# Fitting a nanobody to the strand edge of small nuclear ribonucleoprotein G

An exposed β-strand poses a double chemical problem: its backbone needs precisely aligned hydrogen-bond partners, while the greasy and charged side chains around it each need suitable neighbours. Here a nanobody faces such a site on probable small nuclear ribonucleoprotein G. All structures and outcomes below come from computation, not from measurements of binding.

Target sequence: MSKAHPPEVKKYMDKRMMLKLNGGRAVTGILRGFDPFMNVVLDDTVEECKDNTKNNIGMVVIRGNSIVMVEALDRV

Starting nanobody: EVQLVESGGGVVQPGRSLRLSCAASGFTFSDYTMHWVRQAPGKGLEWIGNIWSDGSTEYNPSLKSLVTISRDDSTNTLYLQMNSLRAEDTAIYYCARLYEISPDTSGSDGKKYWGKGTLVTVSS

A model of the two together, with the target as the first chain:
């Protein structure tokens, strides 16, 4: 699953998901909202940096142009 | 120089409605997603909802029937309408412009902008 569009993301509202970002980064968090450009709001977010450090970053917006891949952490 | 200033809090009786305002300055308000977050005494932060730049909204499902977020880009003002208030809605209410992760930024580089909050106390 290399890219999601708004209808597929909608089914993960209020569920934990992982986003692979550019530059070898990743975030996991609870999906709270999104727009047609795949900008998303995550809550309870952990950022995994490319050096494998993990940062708890709370509630954030992920710009859609940063997202390389969307992965569900929960079964749907 | 980004500033967010909440107002409209106070003591209110159960069952009443209250509208909170957030005055924004120091940035192009109409370009940004804005959020409302609250913190009840002794509890963690609870996301209430957001309003995107196009005016569309998303809400915490537990609060969706009780709140409405709106924005007025001509006055740089964010609003939170709360109805049928209950004692459990007692909290400090914050407006926020959250950090955004982009191709050029990481979580450690991001800036978050929060207001100082406005206290709402629901009590008879």

Numbering runs sequentially along each chain, without an antibody scheme. The nanobody's third binding loop, CDR3, lies along target residues Val60 to Arg63, while CDR2 sits by target Gly33 to Asn39 and the framework covers target Met59. Every swap is in the nanobody, and each variant is built from and compared with the running best, initially the starting design.

## CDR3 and its surroundings

What does p.Ser108His do, where the serine only grazes target Glu47 and Asn55?

Prediction: Computed binding stays about level, and the swap is not kept. His108 finds no lasting partner, and the backbone of binder Gly107 loses its hydrogen bond to target Glu47, which suggests that this bond contributes little.

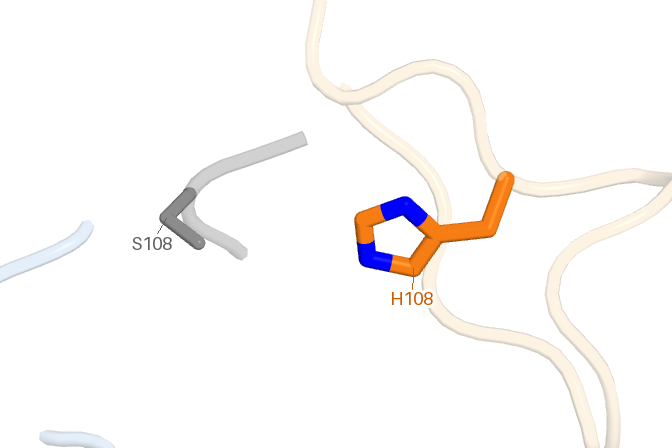
The p.Ser108His site, with the old binder laid onto the new pose, shows the old side chain in gray and the new in orange; target residues, blue in close-ups, are too distant to draw. The close-ups each come from a single predicted structure, whose polar contacts are dashed; the text follows the consensus of the predictions, so the two can differ.

How does p.Ser108Arg fare in place of the same lightly touching serine?

Prediction: Again computed binding hardly moves, so serine stays. Arg108 reaches target Asn55, but a flexible side chain at the rim may pay about as much to settle as it gains from the contact.

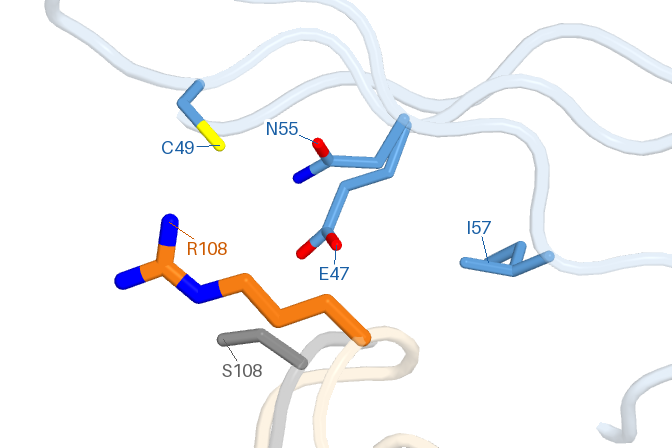
The p.Ser108Arg swap is shown with target Glu47, Cys49, Asn55 and Ile57.

Binder Leu98 rests on target Met59, while binder Tyr99 touches target Val60 and pairs backbones with Val61. What follows from p.Leu98Tyr with p.Tyr99Phe?

Prediction: Computed binding goes down, and the pair is dropped. The variant cannot be placed reliably on the target. A ring at 98 may crowd the methionine, though the two swaps are not separated here.

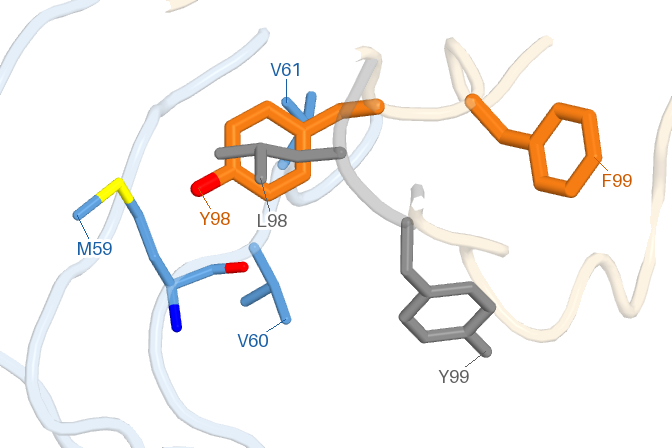
The p.Leu98Tyr and p.Tyr99Phe variant is laid onto the earlier pose beside target Met59, Val60 and Val61.

Binder Ile101 makes backbone hydrogen bonds to target Val61, Arg63 and Ser66 and leans on Ile62. What happens with p.Ile101Tyr?

Prediction: The swap sends computed binding down and is set aside. No dependable pose emerges. Isoleucine is compact and suits an extended backbone, so the longer, polar-tipped ring probably fits poorly where the two chains pair.

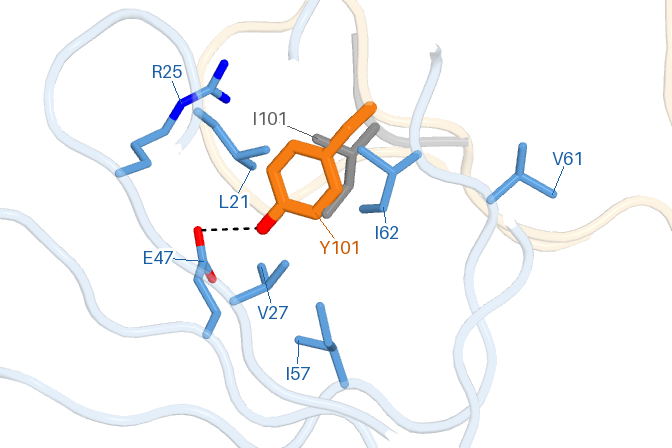
The p.Ile101Tyr swap appears among target Leu21, Arg25, Val27, Glu47, Ile57, Val61 and Ile62.

What about p.Leu98Pro with p.Pro103Thr? The leucine contacts target Met59; the original proline lies against target Asn65 and Ser66, its backbone hydrogen-bonded to Asn22.

Prediction: Computed binding goes down, and neither swap is retained. The docking is uncertain. Proline at 98 removes a backbone NH and could distort the approach to the paired strand, but the threonine may share the blame.

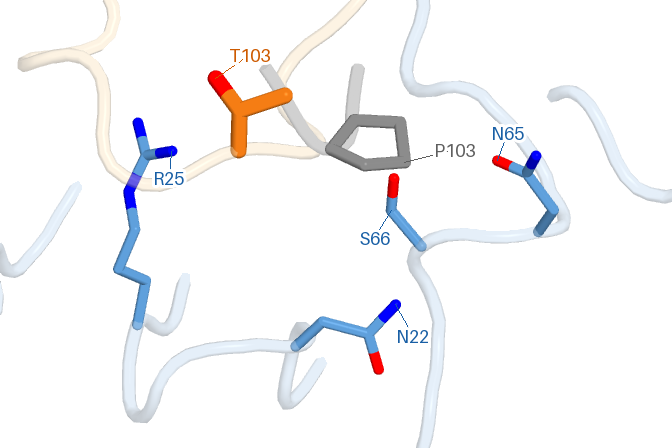
Of this pair, p.Pro103Thr is shown with target Asn22, Arg25, Asn65 and Ser66.

What does p.Pro103Leu do alone, at that spot beside target Asn22, Asn65 and Ser66?

Prediction: There is little change in computed binding, and proline remains. Leu103 keeps the backbone bond to target Asn22 and touches Asn22 and Asn65, while binder Gly107 lets go of target Glu47. The proline ring itself seems dispensable.

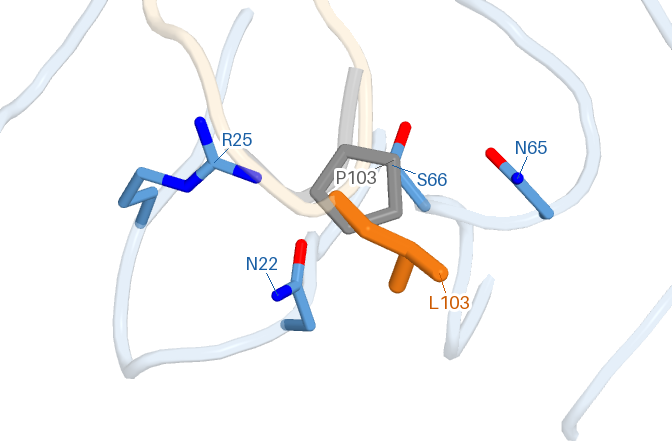
The p.Pro103Leu swap is seen beside target Asn22, Arg25, Asn65 and Ser66.

## CDR2 and CDR3 across the target's sheet

Binder Trp52 covers target Phe34, Asp35 and Asn39. How does p.Trp52Phe fare together with p.Pro103Asp, which replaces the proline by target Asn22, Asn65 and Ser66?

Prediction: Together they bring computed binding down, and both are discarded. With no trustworthy pose, the cause stays open: the smaller ring may cover too little, or the aspartate may be costly to withdraw from water.

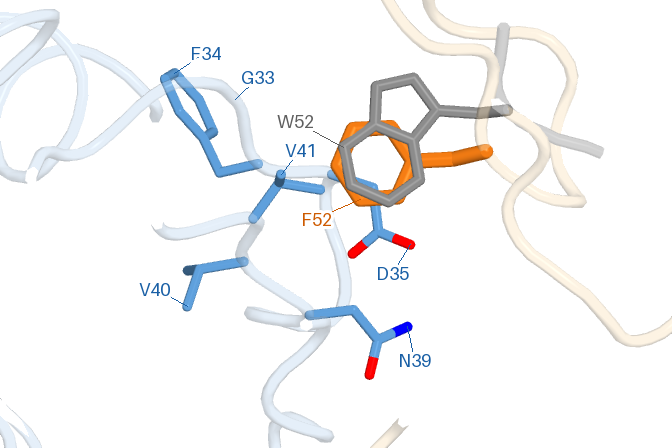
Of this pair, p.Trp52Phe is shown with target Gly33, Phe34, Asp35, Asn39, Val40 and Val41.

What is the effect of p.Ser106Lys, where the serine just brushes target Arg25 and Glu47?

Prediction: Computed binding holds steady, and the running best is unchanged. Lys106 makes no persistent contact, and the bond from binder Gly107 to target Glu47 disappears. Any attraction to the glutamate may be offset by the nearby arginine.

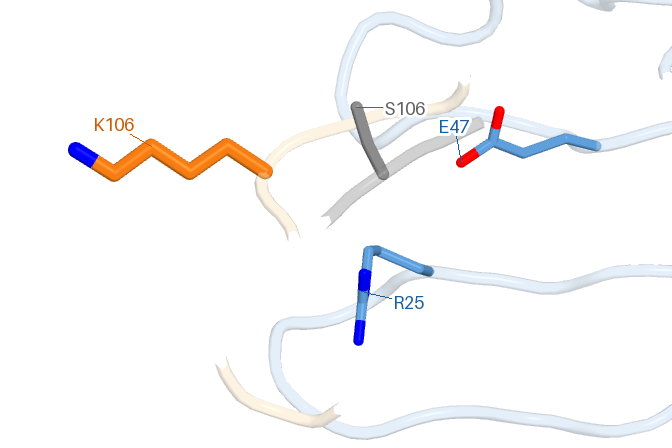
The p.Ser106Lys swap is drawn with target Arg25 and Glu47.

Binder Tyr99 lies on target Val60 and shares a backbone hydrogen bond with Val61. What comes of p.Tyr99Ile?

Prediction: Computed binding goes up, and this variant becomes the running best. Ile99 makes the same contacts, so they do not explain the gain. Its β-branched side chain plausibly favors the extended shape needed for strand pairing while matching the small, nonpolar valine.

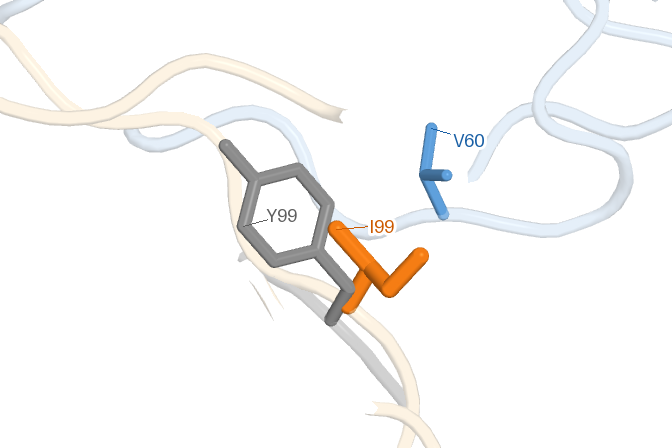
The p.Tyr99Ile swap is shown against target Val60.

In CDR2, binder Glu58 touches target Gly33. What does p.Glu58Met change?

Prediction: Computed binding goes up sharply, and Met58 joins Ile99 in the running best. The methionine settles against target Phe34, Asp35 and Asn39. Its neighbours shift too: binder His35 moves from target Val41 to Val61, binder Trp47 gains target Gly33, and binder Trp52 trades target Asp35 and Val41 for Arg63. A flexible, uncharged side chain can probably bury itself where a carboxylate would lose water and approach the like charge of target Asp35.

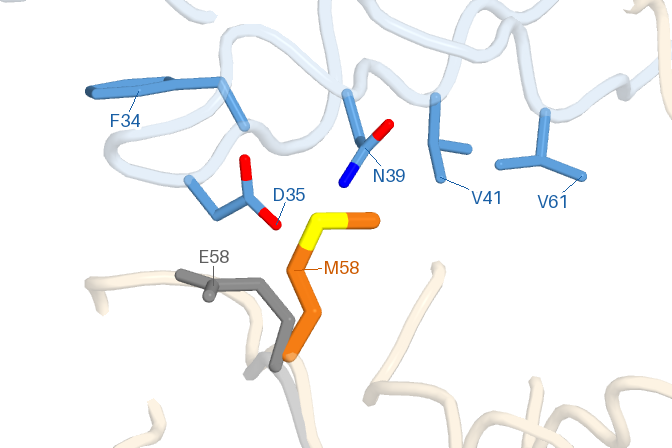
The p.Glu58Met swap, with the old binder laid onto the new pose, appears with target Phe34, Asp35, Asn39, Val41 and Val61.

What happens when p.Leu98Asn replaces the leucine resting on target Met59?

Prediction: Computed binding goes down steeply, so leucine stays. The complex has no reliable arrangement. Asparagine is near leucine in size but polar, which suggests that this position needs a nonpolar surface against the methionine.

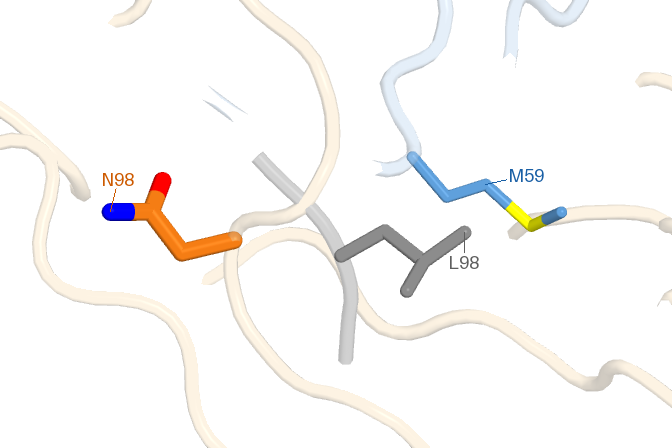
The p.Leu98Asn swap is drawn next to target Met59.

Binder Met58 now contacts target Phe34, Asp35 and Asn39. How does p.Met58His compare?

Prediction: It takes computed binding far down, and methionine is retained. His58 touches target Gly33 and Phe34, nearer the glutamate's old position. Binder Trp52 shifts from target Arg63 back to Phe34 and Asp35, and binder Pro61 meets target Asp14. Binder His35 and Glu100 lose their packing against target Val61 and Arg63, respectively. A rigid, polar ring apparently cannot lie where methionine does.

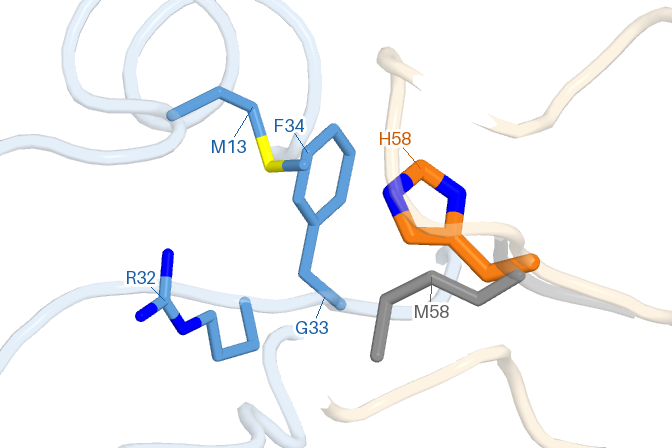
The p.Met58His swap, with the old binder laid onto the new pose, appears with target Met13, Arg32, Gly33 and Phe34.

Binder Glu100 lies against target Val61 and Arg63, forming a salt bridge with the arginine. What does p.Glu100Leu do?

Prediction: Computed binding goes down by a wide margin, and the swap is rejected. No convincing pose is found. Leucine may be a poor neighbour for the charged arginine, although the loss cannot be pinned on the salt bridge alone.

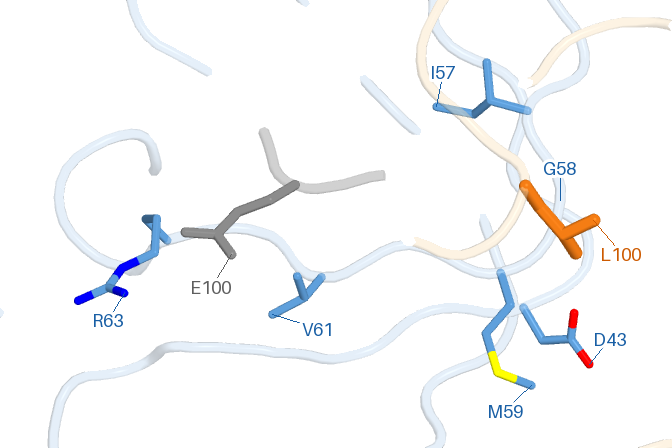
The p.Glu100Leu variant is laid onto the earlier pose with target Asp43, Ile57, Gly58, Met59, Val61 and Arg63.

## The CDR3 turn and binder position 52

Binder Ser102 touches target Arg63, and its backbone hydrogen-bonds to target Arg25. What results from p.Ser102Glu?

Prediction: Computed binding is essentially unchanged, and the swap is not carried forward. Glu102 repeats both contacts and adds no salt bridge, so merely placing an acid near arginines seems insufficient.

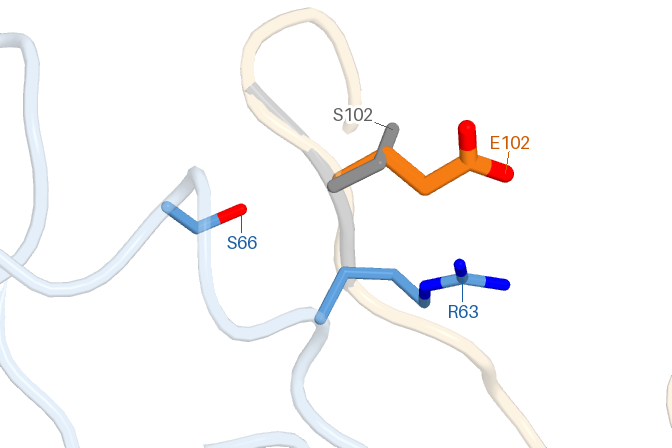
The p.Ser102Glu swap is shown with target Arg63 and Ser66.

What about p.Trp52Phe with p.Pro103Ile? The tryptophan now meets target Asn39, Val61 and Arg63, and the proline still meets target Asn22, Asn65 and Ser66.

Prediction: The pair leaves computed binding about where it is, and the running best stands. Phe52 keeps all three partners, while Ile103 keeps the backbone bond and rests on target Asn22. Binder Met58 gains target Val40, and binder Ile99 gains target Ile57. This hints that aspartate at 103 is the trouble in the earlier Phe52 pair, though the background differs.

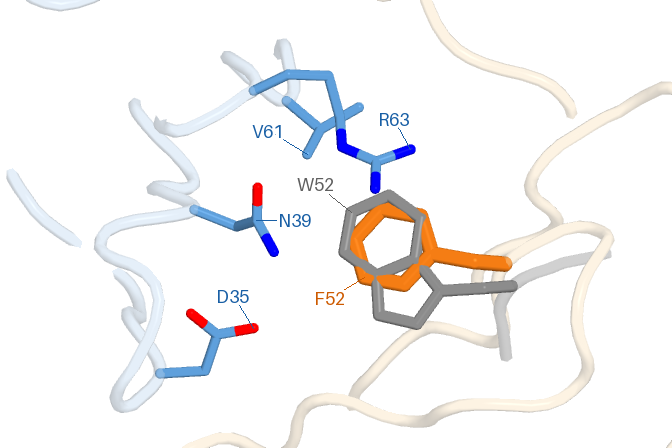
Of this pair, p.Trp52Phe is drawn with target Asp35, Asn39, Val61 and Arg63.

Binder Ser102 contacts target Arg25 and Arg63, while binder Ser106 skims target Arg25 and Glu47. How do p.Ser102Thr and p.Ser106Asp fare together?

Prediction: Computed binding goes up, and both enter the running best. Thr102 preserves the serine's contacts. Asp106 forms a salt bridge with target Arg25, despite sitting near the like charge of Glu47. That bridge is a plausible source of the gain, but threonine may also steady the loop, and neither swap is tested alone.

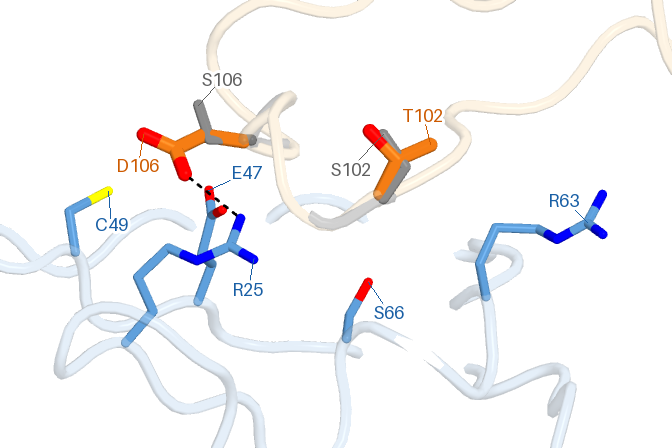
The p.Ser102Thr and p.Ser106Asp swaps appear with target Arg25, Glu47, Cys49, Arg63 and Ser66.

What do p.Trp52Phe and p.Pro103Ile do on this background, where the tryptophan and proline have the same partners as before?

Prediction: This time computed binding goes down, and the pair is left out. Phe52 again touches target Asn39, Val61 and Arg63, but Ile103 lies on target Asn65 and switches its backbone bond from Asn22 to Ser66. Binder Met58 gains target Val40, and binder Leu45 loses target Met59. The turn containing Thr102 and Asp106 may depend more on proline, so tolerance on one background need not transfer to another.

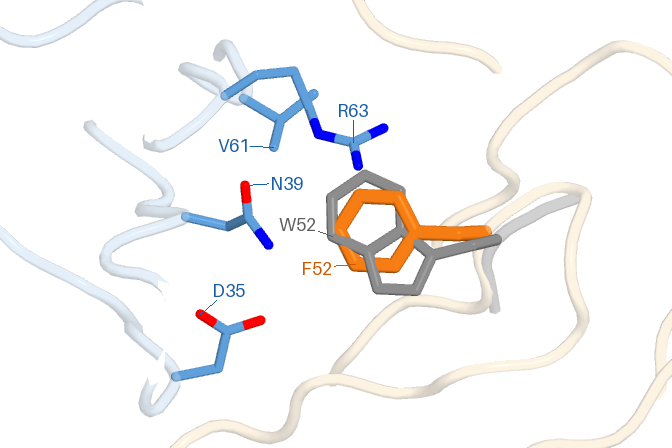
The p.Trp52Phe swap of this variant is seen among target Asp35, Asn39, Val61 and Arg63.

## Around target Met59

In CDR1, binder His35 touches target Val61. What is the effect of p.His35Trp?

Prediction: Computed binding barely shifts, so histidine stays. Trp35 spreads over target Val41, Met59, Val60 and Val61, and binder Met58 exchanges target Asp35 for Gly33, Val40 and Val41. However, binder Leu45 leaves target Met59, and binder Glu100 loses its salt bridge to target Arg63. The gains and losses may cancel.

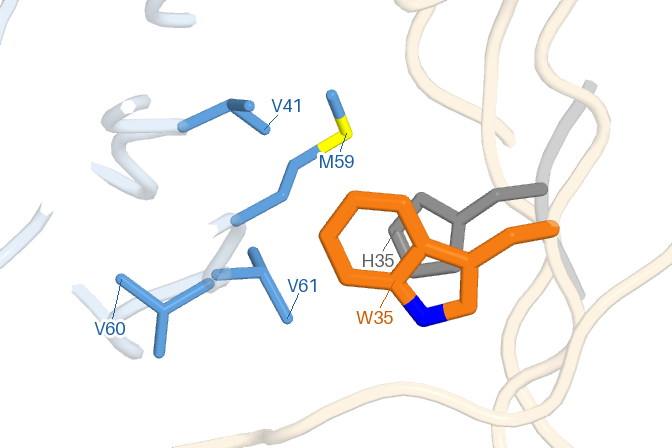
The p.His35Trp swap is shown with target Val41, Met59, Val60 and Val61.

What does p.Leu98Tyr do by itself, replacing the leucine against target Met59?

Prediction: Computed binding goes down heavily, and leucine is kept. Tyr98 still touches target Met59, but binder Val37 and Leu45 no longer do, and binder Asp106 loses its bridge to target Arg25. The larger ring probably wedges the surfaces apart.

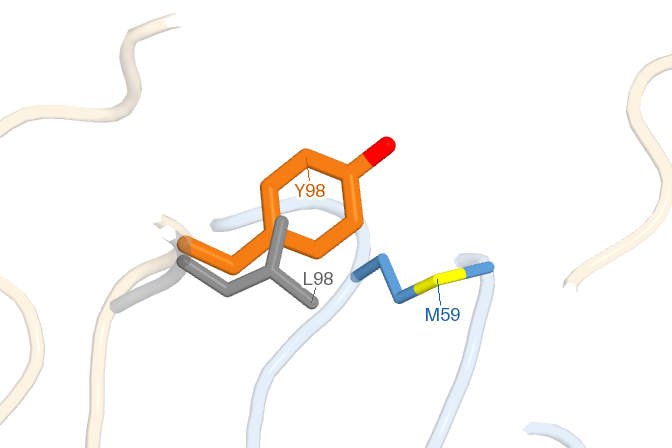
The p.Leu98Tyr swap is drawn beside target Met59.

## The whole interface

The best design overall carries p.Glu58Met, p.Tyr99Ile, p.Ser102Thr and p.Ser106Asp. Its computed binding is far above that of the start, and its interface is predicted with confidence.

Final nanobody: EVQLVESGGGVVQPGRSLRLSCAASGFTFSDYTMHWVRQAPGKGLEWIGNIWSDGSTMYNPSLKSLVTISRDDSTNTLYLQMNSLRAEDTAIYYCARLIEITPDTDGSDGKKYWGKGTLVTVSS

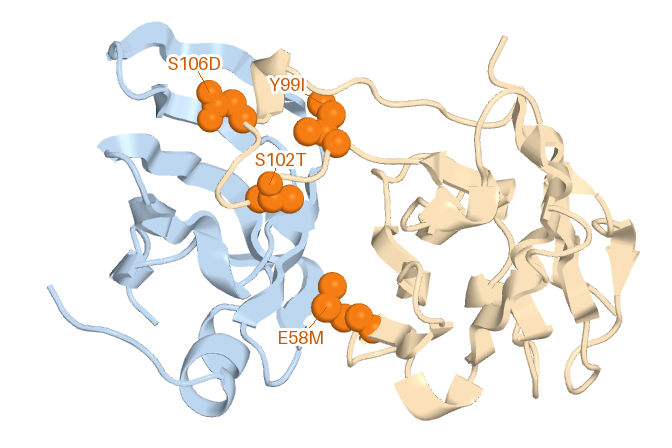
The final complex shows the target in pale blue and the binder in pale orange, with side chains that differ from the start as orange spheres.

The predictions favor a binder that pairs its backbone with target Val61 and Arg63 through isoleucines at 99 and 101, with Glu100 between them facing the arginine. Two nonpolar contacts support that pairing. Flexible Met58 lies against target Phe34, Asp35 and Asn39, and Leu98 joins binder Val37, Leu45 and Trp47 around target Met59. Near target Arg25, the binder's Thr102 and Asp106 are favored as a pair, and with them Trp52 and Pro103 are best left in place.

The predictions disfavor glutamate or histidine at binder position 58, polar or bulky residues at 98, leucine at 100 and tyrosine at 101. Larger side chains at 35 or 108 bring no clear computed gain, so fit at the central positions appears to matter more than added contact.